The target is an MmcQ/YjbR family DNA-binding protein from Runella.

Target sequence: MIDVEQAYTILSGVPTAVEVPHFDKPAYKIRGKIFATFNIENKWVTIKLTPEQQTIWCEDPSFYPVPNKWGQYGWTHVDLNRVKKAAFIGAIETACHNIINKEPNRKRK

The starting minibinder, 66 residues long: MSKFEKDSIEYAKSEGAEDLQDIADAVYQYLNEKGGIFPSSTPEQLKIFEASLEAAVKAIREEQAQ

This is the structural model for those sequences.
């Protein structure tokens, strides 16, 4: 179980993280990309995983696909009422790592 | 087509999004940052997210098919 203050500390503590404030649903960015959105009211964090990563992480019932088409693309809810701290941090690191590795300098300038 | 849908298409194209994963990521980035639209919030916000994703996927796939 992770309470609201712990989740905020972990999300804000990601190196170079920037908060996009939206009252009770802040989003967190690194390198201009959102890696997580925190739904404070419902006590979940939504992260983007690859579908392959999602399958692995969802073996832990604290993780489950978003129950709509977005879940099919890898968007995954983390239930803060169930998740252990180490698992939450690991999942956040995975989502951030996907952004870092997927952000090659390949835009056409 | 709604403004969210139009803007999501334009943003996803400007990011060079081509496969479904990149399109979905771009639409999420745009709607979340610009409008505070979250897929898990309300039925209305969920509809905006799904419609915008469908519009962007359709628009980009149609260009790819040409």
């Amino acid at each position: 179980m992770i309470d609201v203050e712990q989740a905020y500390t972990i999300l804000s503590g990601v190196p170079t993280a920037v908060e996009v404030p939206h009252f009770d649903k802040p989003a967190y960015k690194i390198r201009g990309k959102i890696f997580a959105t925190f739904n404070i009211e419902n006590k979940w964090v939504t992260i983007k995983l690859t579908p392959e990563q999602q399958t692995i992480w969802c073996e832990d019932p604290s993780f489950y696909p978003v129950p709509n088409k977005w879940g099919q693309y890898g968007w995954t809810h983390v239930d803060l009422n169930r998740v252990k701290k180490a698992a939450f941090i690991g999942a956040i690191e995975t989502a951030c790592h996907n952004i870092i590795n997927k952000e090659p300098n390949r835009k056409r300038k | 087509m709604s403004k969210f849908e139009k803007d999501s298409i334009e943003y996803a194209k400007s990011e060079g999004a081509e496969d479904l994963q990149d399109i979905a990521d771009a639409v999420y980035q745009y709607l979340n940052e610009k409008g505070g639209i979250f897929p898990s919030s309300t039925p209305e916000q969920l509809k905006i997210f799904e419609a915008s994703l469908e519009a962007a996927v359709k628009a980009i796939r149609e260009e790819q098919a040409q």

The site on the target spans a sheet bearing I34, T37, W44 and W75, and an adjoining helical stretch with W70 and Y73. It is both aromatic and rich in lysines, including K25, K33, K48 and K69. The binder approached it mainly through helix 2, the following loop and helix 3. All structures and outcomes here were computed, and none was measured experimentally. Each design was made from the best one so far, the baseline, and compared with it.

## Design 1

Q21→D, in helix 2, was predicted to be tolerated, and the baseline stayed. The glutamine had lain against target P51 and Y73, hydrogen-bonding to K48 and the Y73 backbone. The shorter aspartate hardly reached them, suggesting that these contacts contributed little or that its charge compensated near K48.

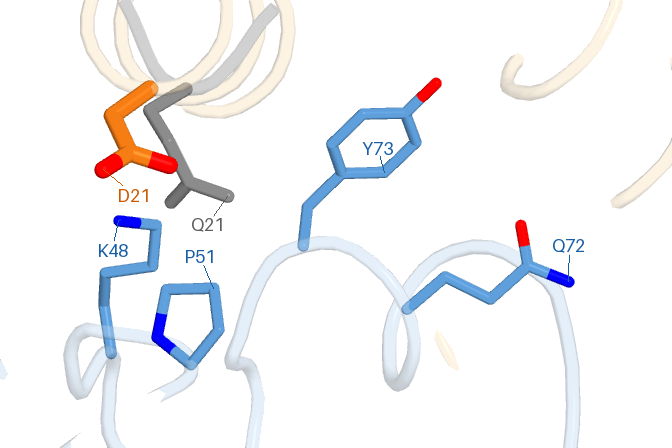
Q21→D near target K48, P51 and Y73, with the old side chain gray, the new one orange and target residues blue. Throughout, dashed lines are the polar contacts of just the one model drawn; the text counts only contacts that most of the models share.

## Design 2

A51→K left the ranking about level and was not kept. Neither side chain at this helix 3 position made lasting contact with the target, which probably explains the indifference.

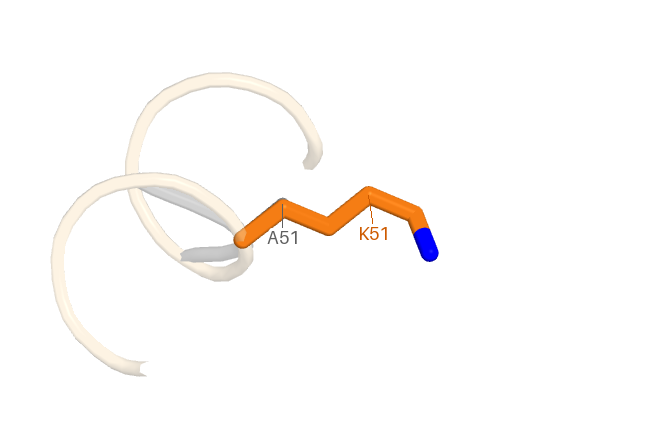
A51→K, with the old binder laid onto the new pose and no target residue close enough to draw.

## Design 3

Q21→E/Y28→F/A51→I ranked about the same as the baseline, which remained. In helix 2, F28 still packed against target I34, W70 and W75, but lacked the hydroxyl that had bonded to T37. Binder E21 retained only target P51, I51 stayed outside the interface, and the pose shifted. The T37 bond appeared dispensable.

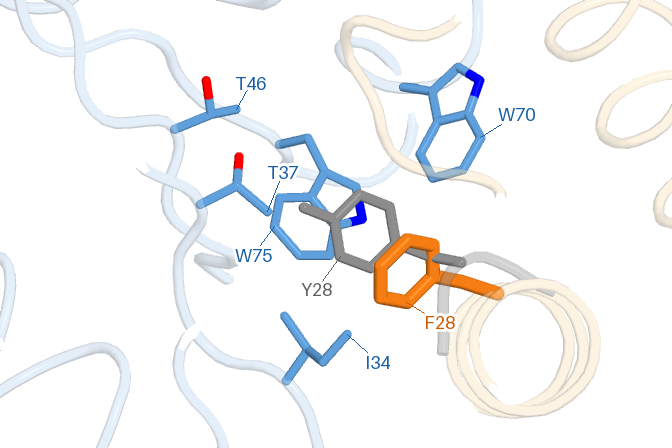
Y28→F among target I34, T37, W70 and W75.

## Design 4

Q21→Y/F38→D/S40→D ranked better and became the baseline. Y21 spread across target K48, T50, P51, Y73 and R108. In the binder loop, D38 only grazed target H22 and K25, whereas phenylalanine had packed against both and T37. D40 rested on target W44, as serine had. Broader packing at 21 or added negative charge near a lysine-rich surface could have helped, but the mutations were not separated.

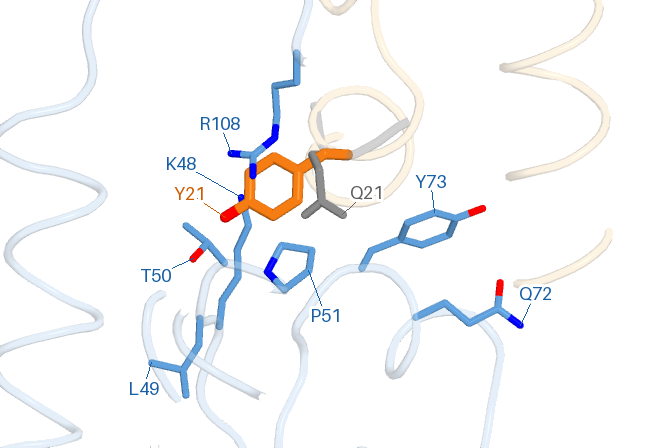
Q21→Y beside target K48, T50, P51, Y73 and R108.

## Design 5

With D40→K, the modelled interaction became far weaker, and the mutation was dropped. The aspartate had sat against target W44; with lysine, the binder could not be placed reliably. This single change suggests that a long, positive side chain suits the position poorly, perhaps because the site already carries so many lysines.

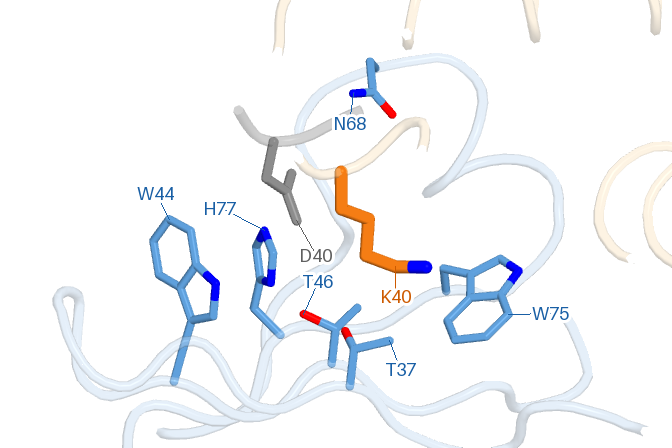
D40→K with target W44, T46, N68 and H77.

## Design 6

L20→R/V27→L/I37→L ranked far worse and was discarded. Binder L20 had packed against target Y73, while V27 and I37 had only brushed target W70 and H22, respectively. No dependable pose emerged. Replacing a hydrophobic contact with a positive charge is a plausible cause, though either new leucine could have contributed.

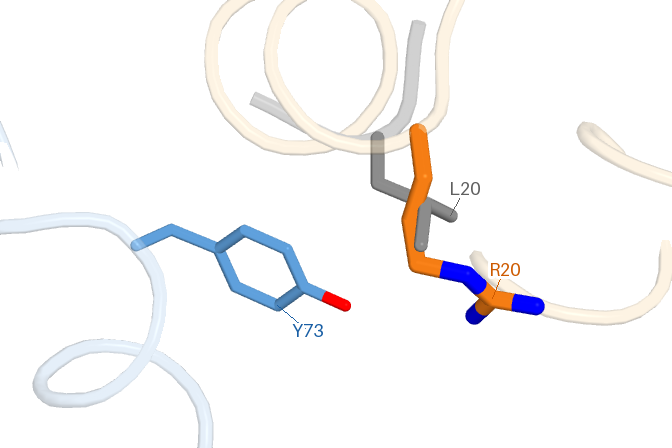
L20→R next to target Y73.

## Design 7

Y21→G/Q29→E/E50→F was predicted to be severely damaging, so the baseline held. The mutations removed the broad Y21 contact, the Q29 amide that bonded to the backbone of target I34, and an acid beside target K69. Glycine may also have destabilized helix 2. The resulting pose was too uncertain to distinguish these explanations.

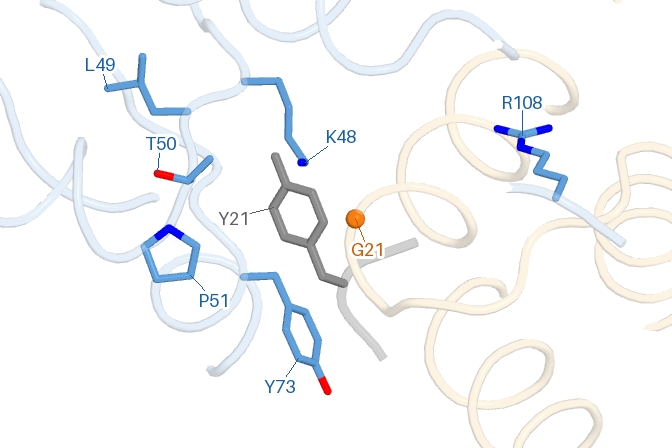
Y21→G with target K48, P51, Y73 and R108.

## Design 8

Y21→Q/Y28→Q/G35→A strengthened the modelled interaction, and all three mutations were carried forward. The restored Q21 regained its bond to the backbone of target Y73. Where Y28 had simply packed against target W70 and W75, Q28 kept the W70 contact and hydrogen-bonded to W75. A35 lightly touched target F23, and the pose shifted. Glutamine may fit at 28 by offering a polar partner without a ring's bulk, although alanine could also have steadied the end of helix 2.

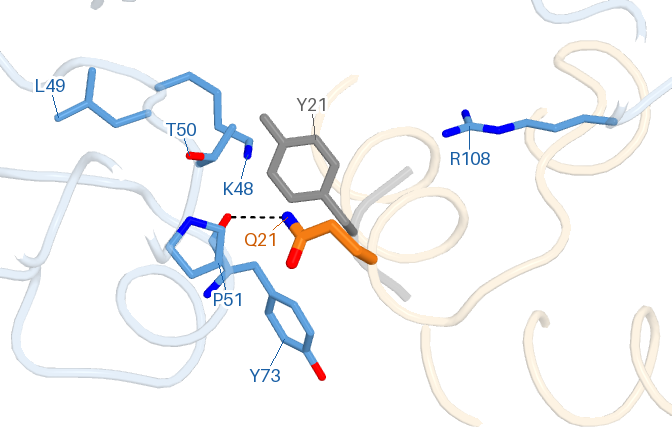
Y21→Q near target K48, P51 and Y73.

## Design 9

E50→D made little difference to the ranking and was not retained. Both acids lay against target K69, so side-chain length seemed unimportant here. A salt bridge from binder D22 to target K102 disappeared without evident cost.

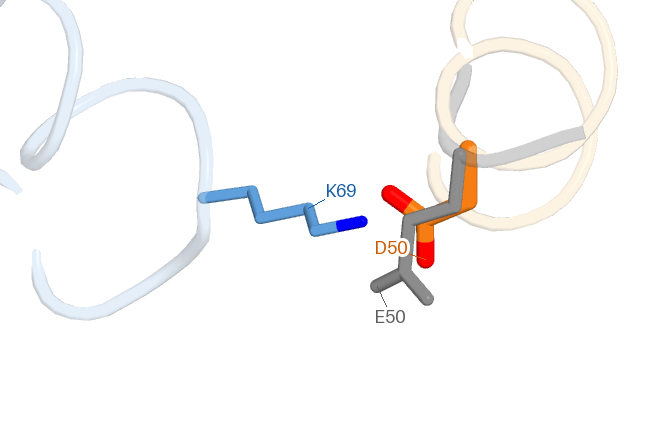
E50→D beside target K69.

## Design 10

D25→Q/Q28→Y/A35→N ranked worse, leaving the baseline in place. Position 25 exchanged its salt bridge to target K48 for packing and a bond to the target I34 backbone. Y28 bonded to target T37 instead of W75, N35 made no persistent contact, and the pose moved. The new contacts may not have repaid the loss of the charge pair and the W75 bond.

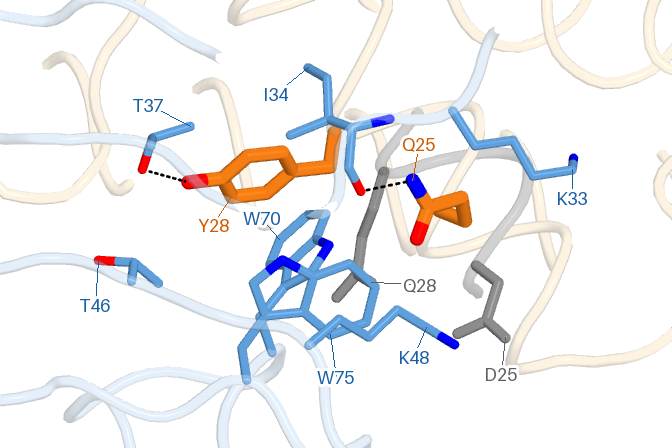
Q28→Y and D25→Q among target I34, T37, K48, W70 and W75.

## Design 11

Q28→W was predicted to be highly damaging and was rejected. Tryptophan packed against target I34, W70 and W75, but the glutamine's hydrogen bond to W75 was gone. Because this mutation came alone, it is good evidence that the position favors a slimmer polar side chain over a large ring, despite its aromatic surroundings.

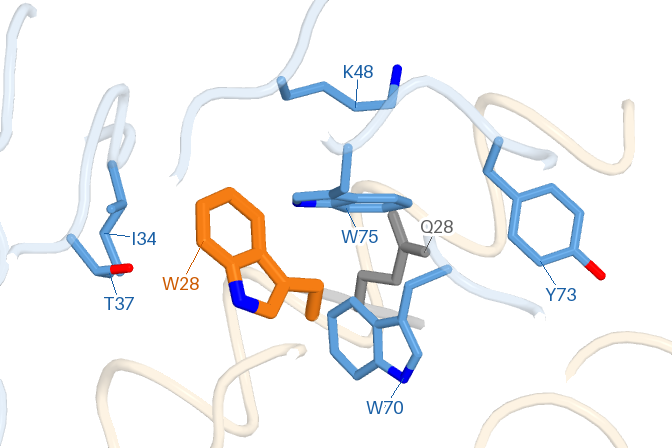
Q28→W among target I34, W70 and W75.

## Design 12

G16→E/E33→V/D40→R ranked far worse and was set aside. In the baseline, G16 had no stable target contact, E33 paired with target K29, and D40 hydrogen-bonded to target N39 and W44. The variant gave no trustworthy pose. Arginine at 40 echoed the earlier lysine result, though removing the acid at 33 may have added to the cost.

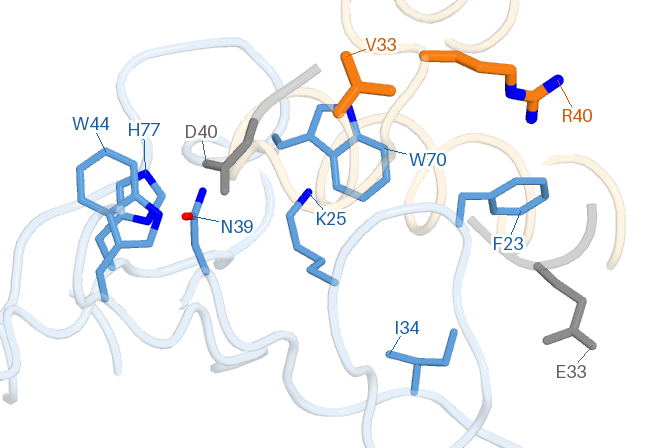
D40→R and E33→V, with the variant laid onto the earlier design's pose, near target K25, I34, N39 and W44.

## Design 13

The modelled interaction weakened sharply with G16→D/Q28→Y/A35→V, and none was kept. D16 remained away from the target, and V35 skimmed target F23 much as alanine had. Y28 packed against target I34, W70 and W75 without the W75 hydrogen bond. That again points toward position 28, but valine's poor helix propensity or the loss of a loop glycine could also matter.

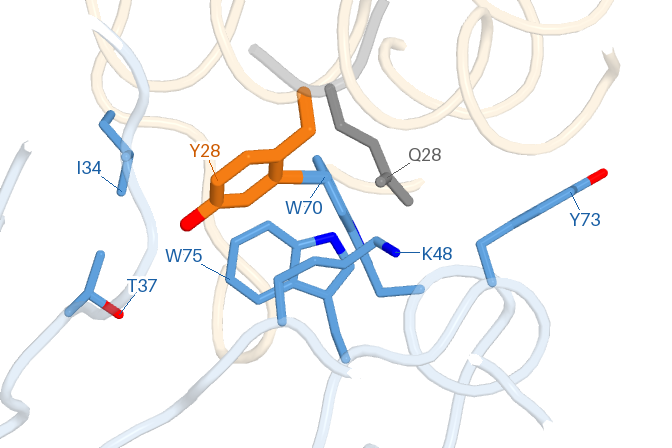
Q28→Y with target I34, W70 and W75.

## Design 14

E18→D/I37→W/D38→M ranked far worse and went no further. Position 18 stayed clear of the target, and 37 made only glancing contact before and after. In this baseline, D38 formed a salt bridge with target K25, despite lying near the like-charged target D24. Methionine replaced it with packing against target H22, K25 and T37, apparently a poor exchange.

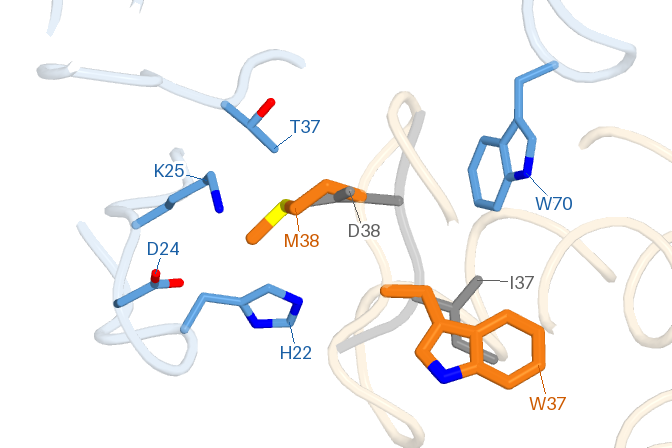
D38→M and I37→W near target H22, D24, K25 and T37.

## Design 15

L20→W/K34→F/D38→Y was predicted to be damaging and was not adopted. W20 scarcely met target Y73, where leucine had packed, and F34 lost the lysine's faint contact with target F23. Y38 lay against target T37 and gave up the K25 salt bridge. The loss at either 20 or 38 could account for the result.

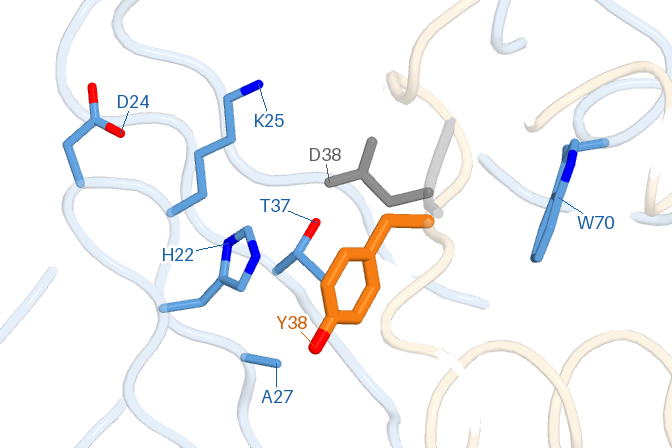
D38→Y near target H22, K25 and T37.

## Design 16

G36→H was predicted to be advantageous and entered the baseline. The loop glycine had only fleeting contact with target H22 and F23, whereas histidine packed against H22. This new side-chain contact presumably outweighed the loss of a hydrogen bond from the binder's N32 backbone to the same target residue.

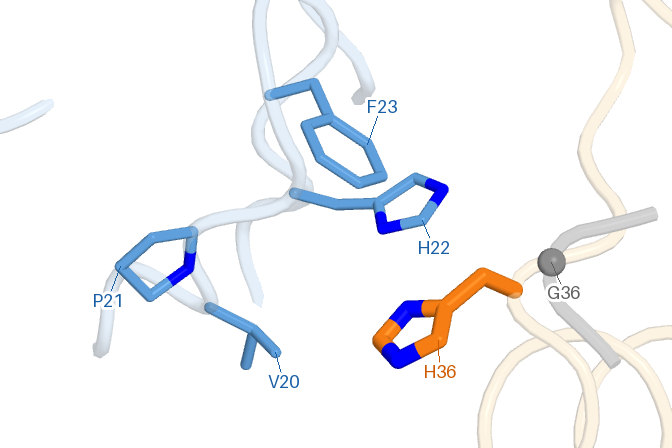
G36→H beside target P21, H22 and F23.

## Design 17

D19→Y/D38→V/L46→D made the modelled interaction much weaker and was discarded. Position 19 stayed off the interface. V38 traded the salt bridge to target K25 for packing on H22, I34 and T37. In helix 3, D46 hydrogen-bonded to target N68 and W70, where leucine had packed against N68. Binder E15 and Q29 also lost their holds on target K33 and I34, respectively. Both the lost charge pairs and the cost of partly burying an aspartate may have contributed.

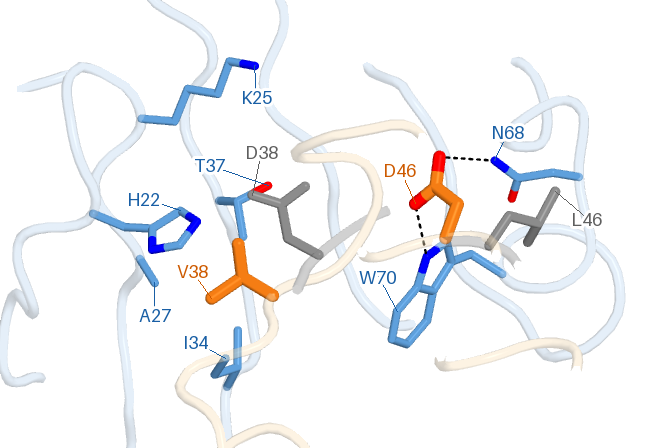
D38→V and L46→D with target H22, K25, T37, N68 and W70.

## Design 18

Q29→E ranked worse, so glutamine stayed. Q29 had packed against target K33 and I34 and bonded to the I34 backbone. Glutamate lost the I34 contacts and formed a salt bridge with K33, while binder E15 lost its own bridge to that lysine. The mutation seems to have merely swapped one charge pair for another while sacrificing the amide's hydrogen-bond donor.

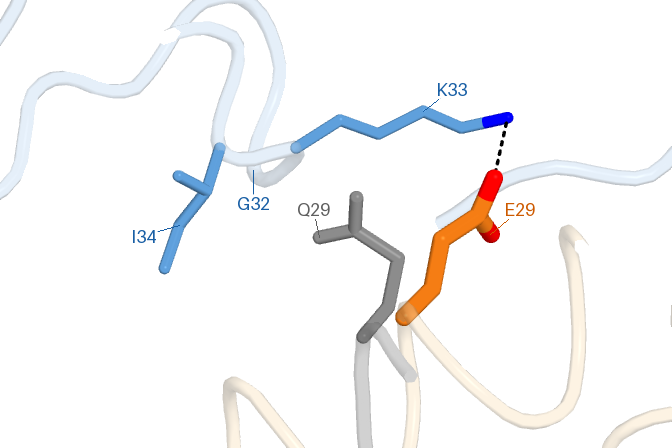
Q29→E beside target G32, K33 and I34.

## Design 19

Q21→M/D38→I/P39→W ranked far worse and was not kept. M21 preserved packing but lost the bond to the target Y73 backbone, and I38 touched target H22 instead of pairing with K25. P39 had nestled against target T46, V66, W70 and W75, with its backbone bonded to N68. Tryptophan reached further, to target W44 and H77, and bonded to T37, but lost the N68 bond. Binder E15 and Q29 lost contacts too, so the larger ring may have unsettled the fit, though its effect was not isolated.

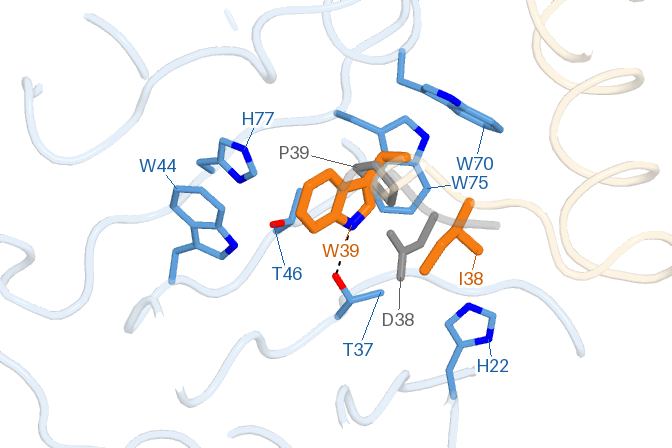
P39→W and D38→I among target H22, T37, W44, W70 and W75.

## What the target favors

The best design overall was design 16, which ranked far better than the start and carried Y28→Q/G35→A/G36→H/F38→D/S40→D. Its interface was predicted with confidence.

Final sequence: MSKFEKDSIEYAKSEGAEDLQDIADAVQQYLNEKAHIDPDSTPEQLKIFEASLEAAVKAIREEQAQ

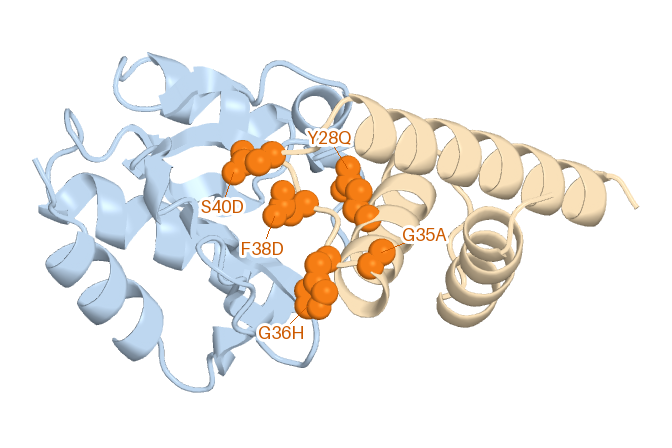
The final complex, with the target pale blue, the binder pale orange and side chains that differ from the start as orange spheres.

Along binder helix 2, the predictions favor glutamine at 28, packing against target W70 and bonding to W75, and glutamine at 29, bonding to the target I34 backbone. In the loop, they favor histidine at 36 against target H22 and aspartate at 40 against target N39 and W44. Each outranked an alternative in a single-mutation comparison.

Combined mutations give less direct support to aspartates at 25 and 38, facing target K48 and K25, and to hydrophobic packing by binder L20, P39 and L46. Binder F49 and L53 also lay against target Y73 but were never varied. Position 21 accepted acids, 50 accepted a shorter acid, and 51 was permissive.

The predictions argue against positive charge at 40, glutamate at 29, large rings at 28 and, with less certainty, hydrophobic or aromatic residues at 38. Aromatic as this site is, extra bulk tended to rank worse when it displaced a well-placed hydrogen bond or salt bridge.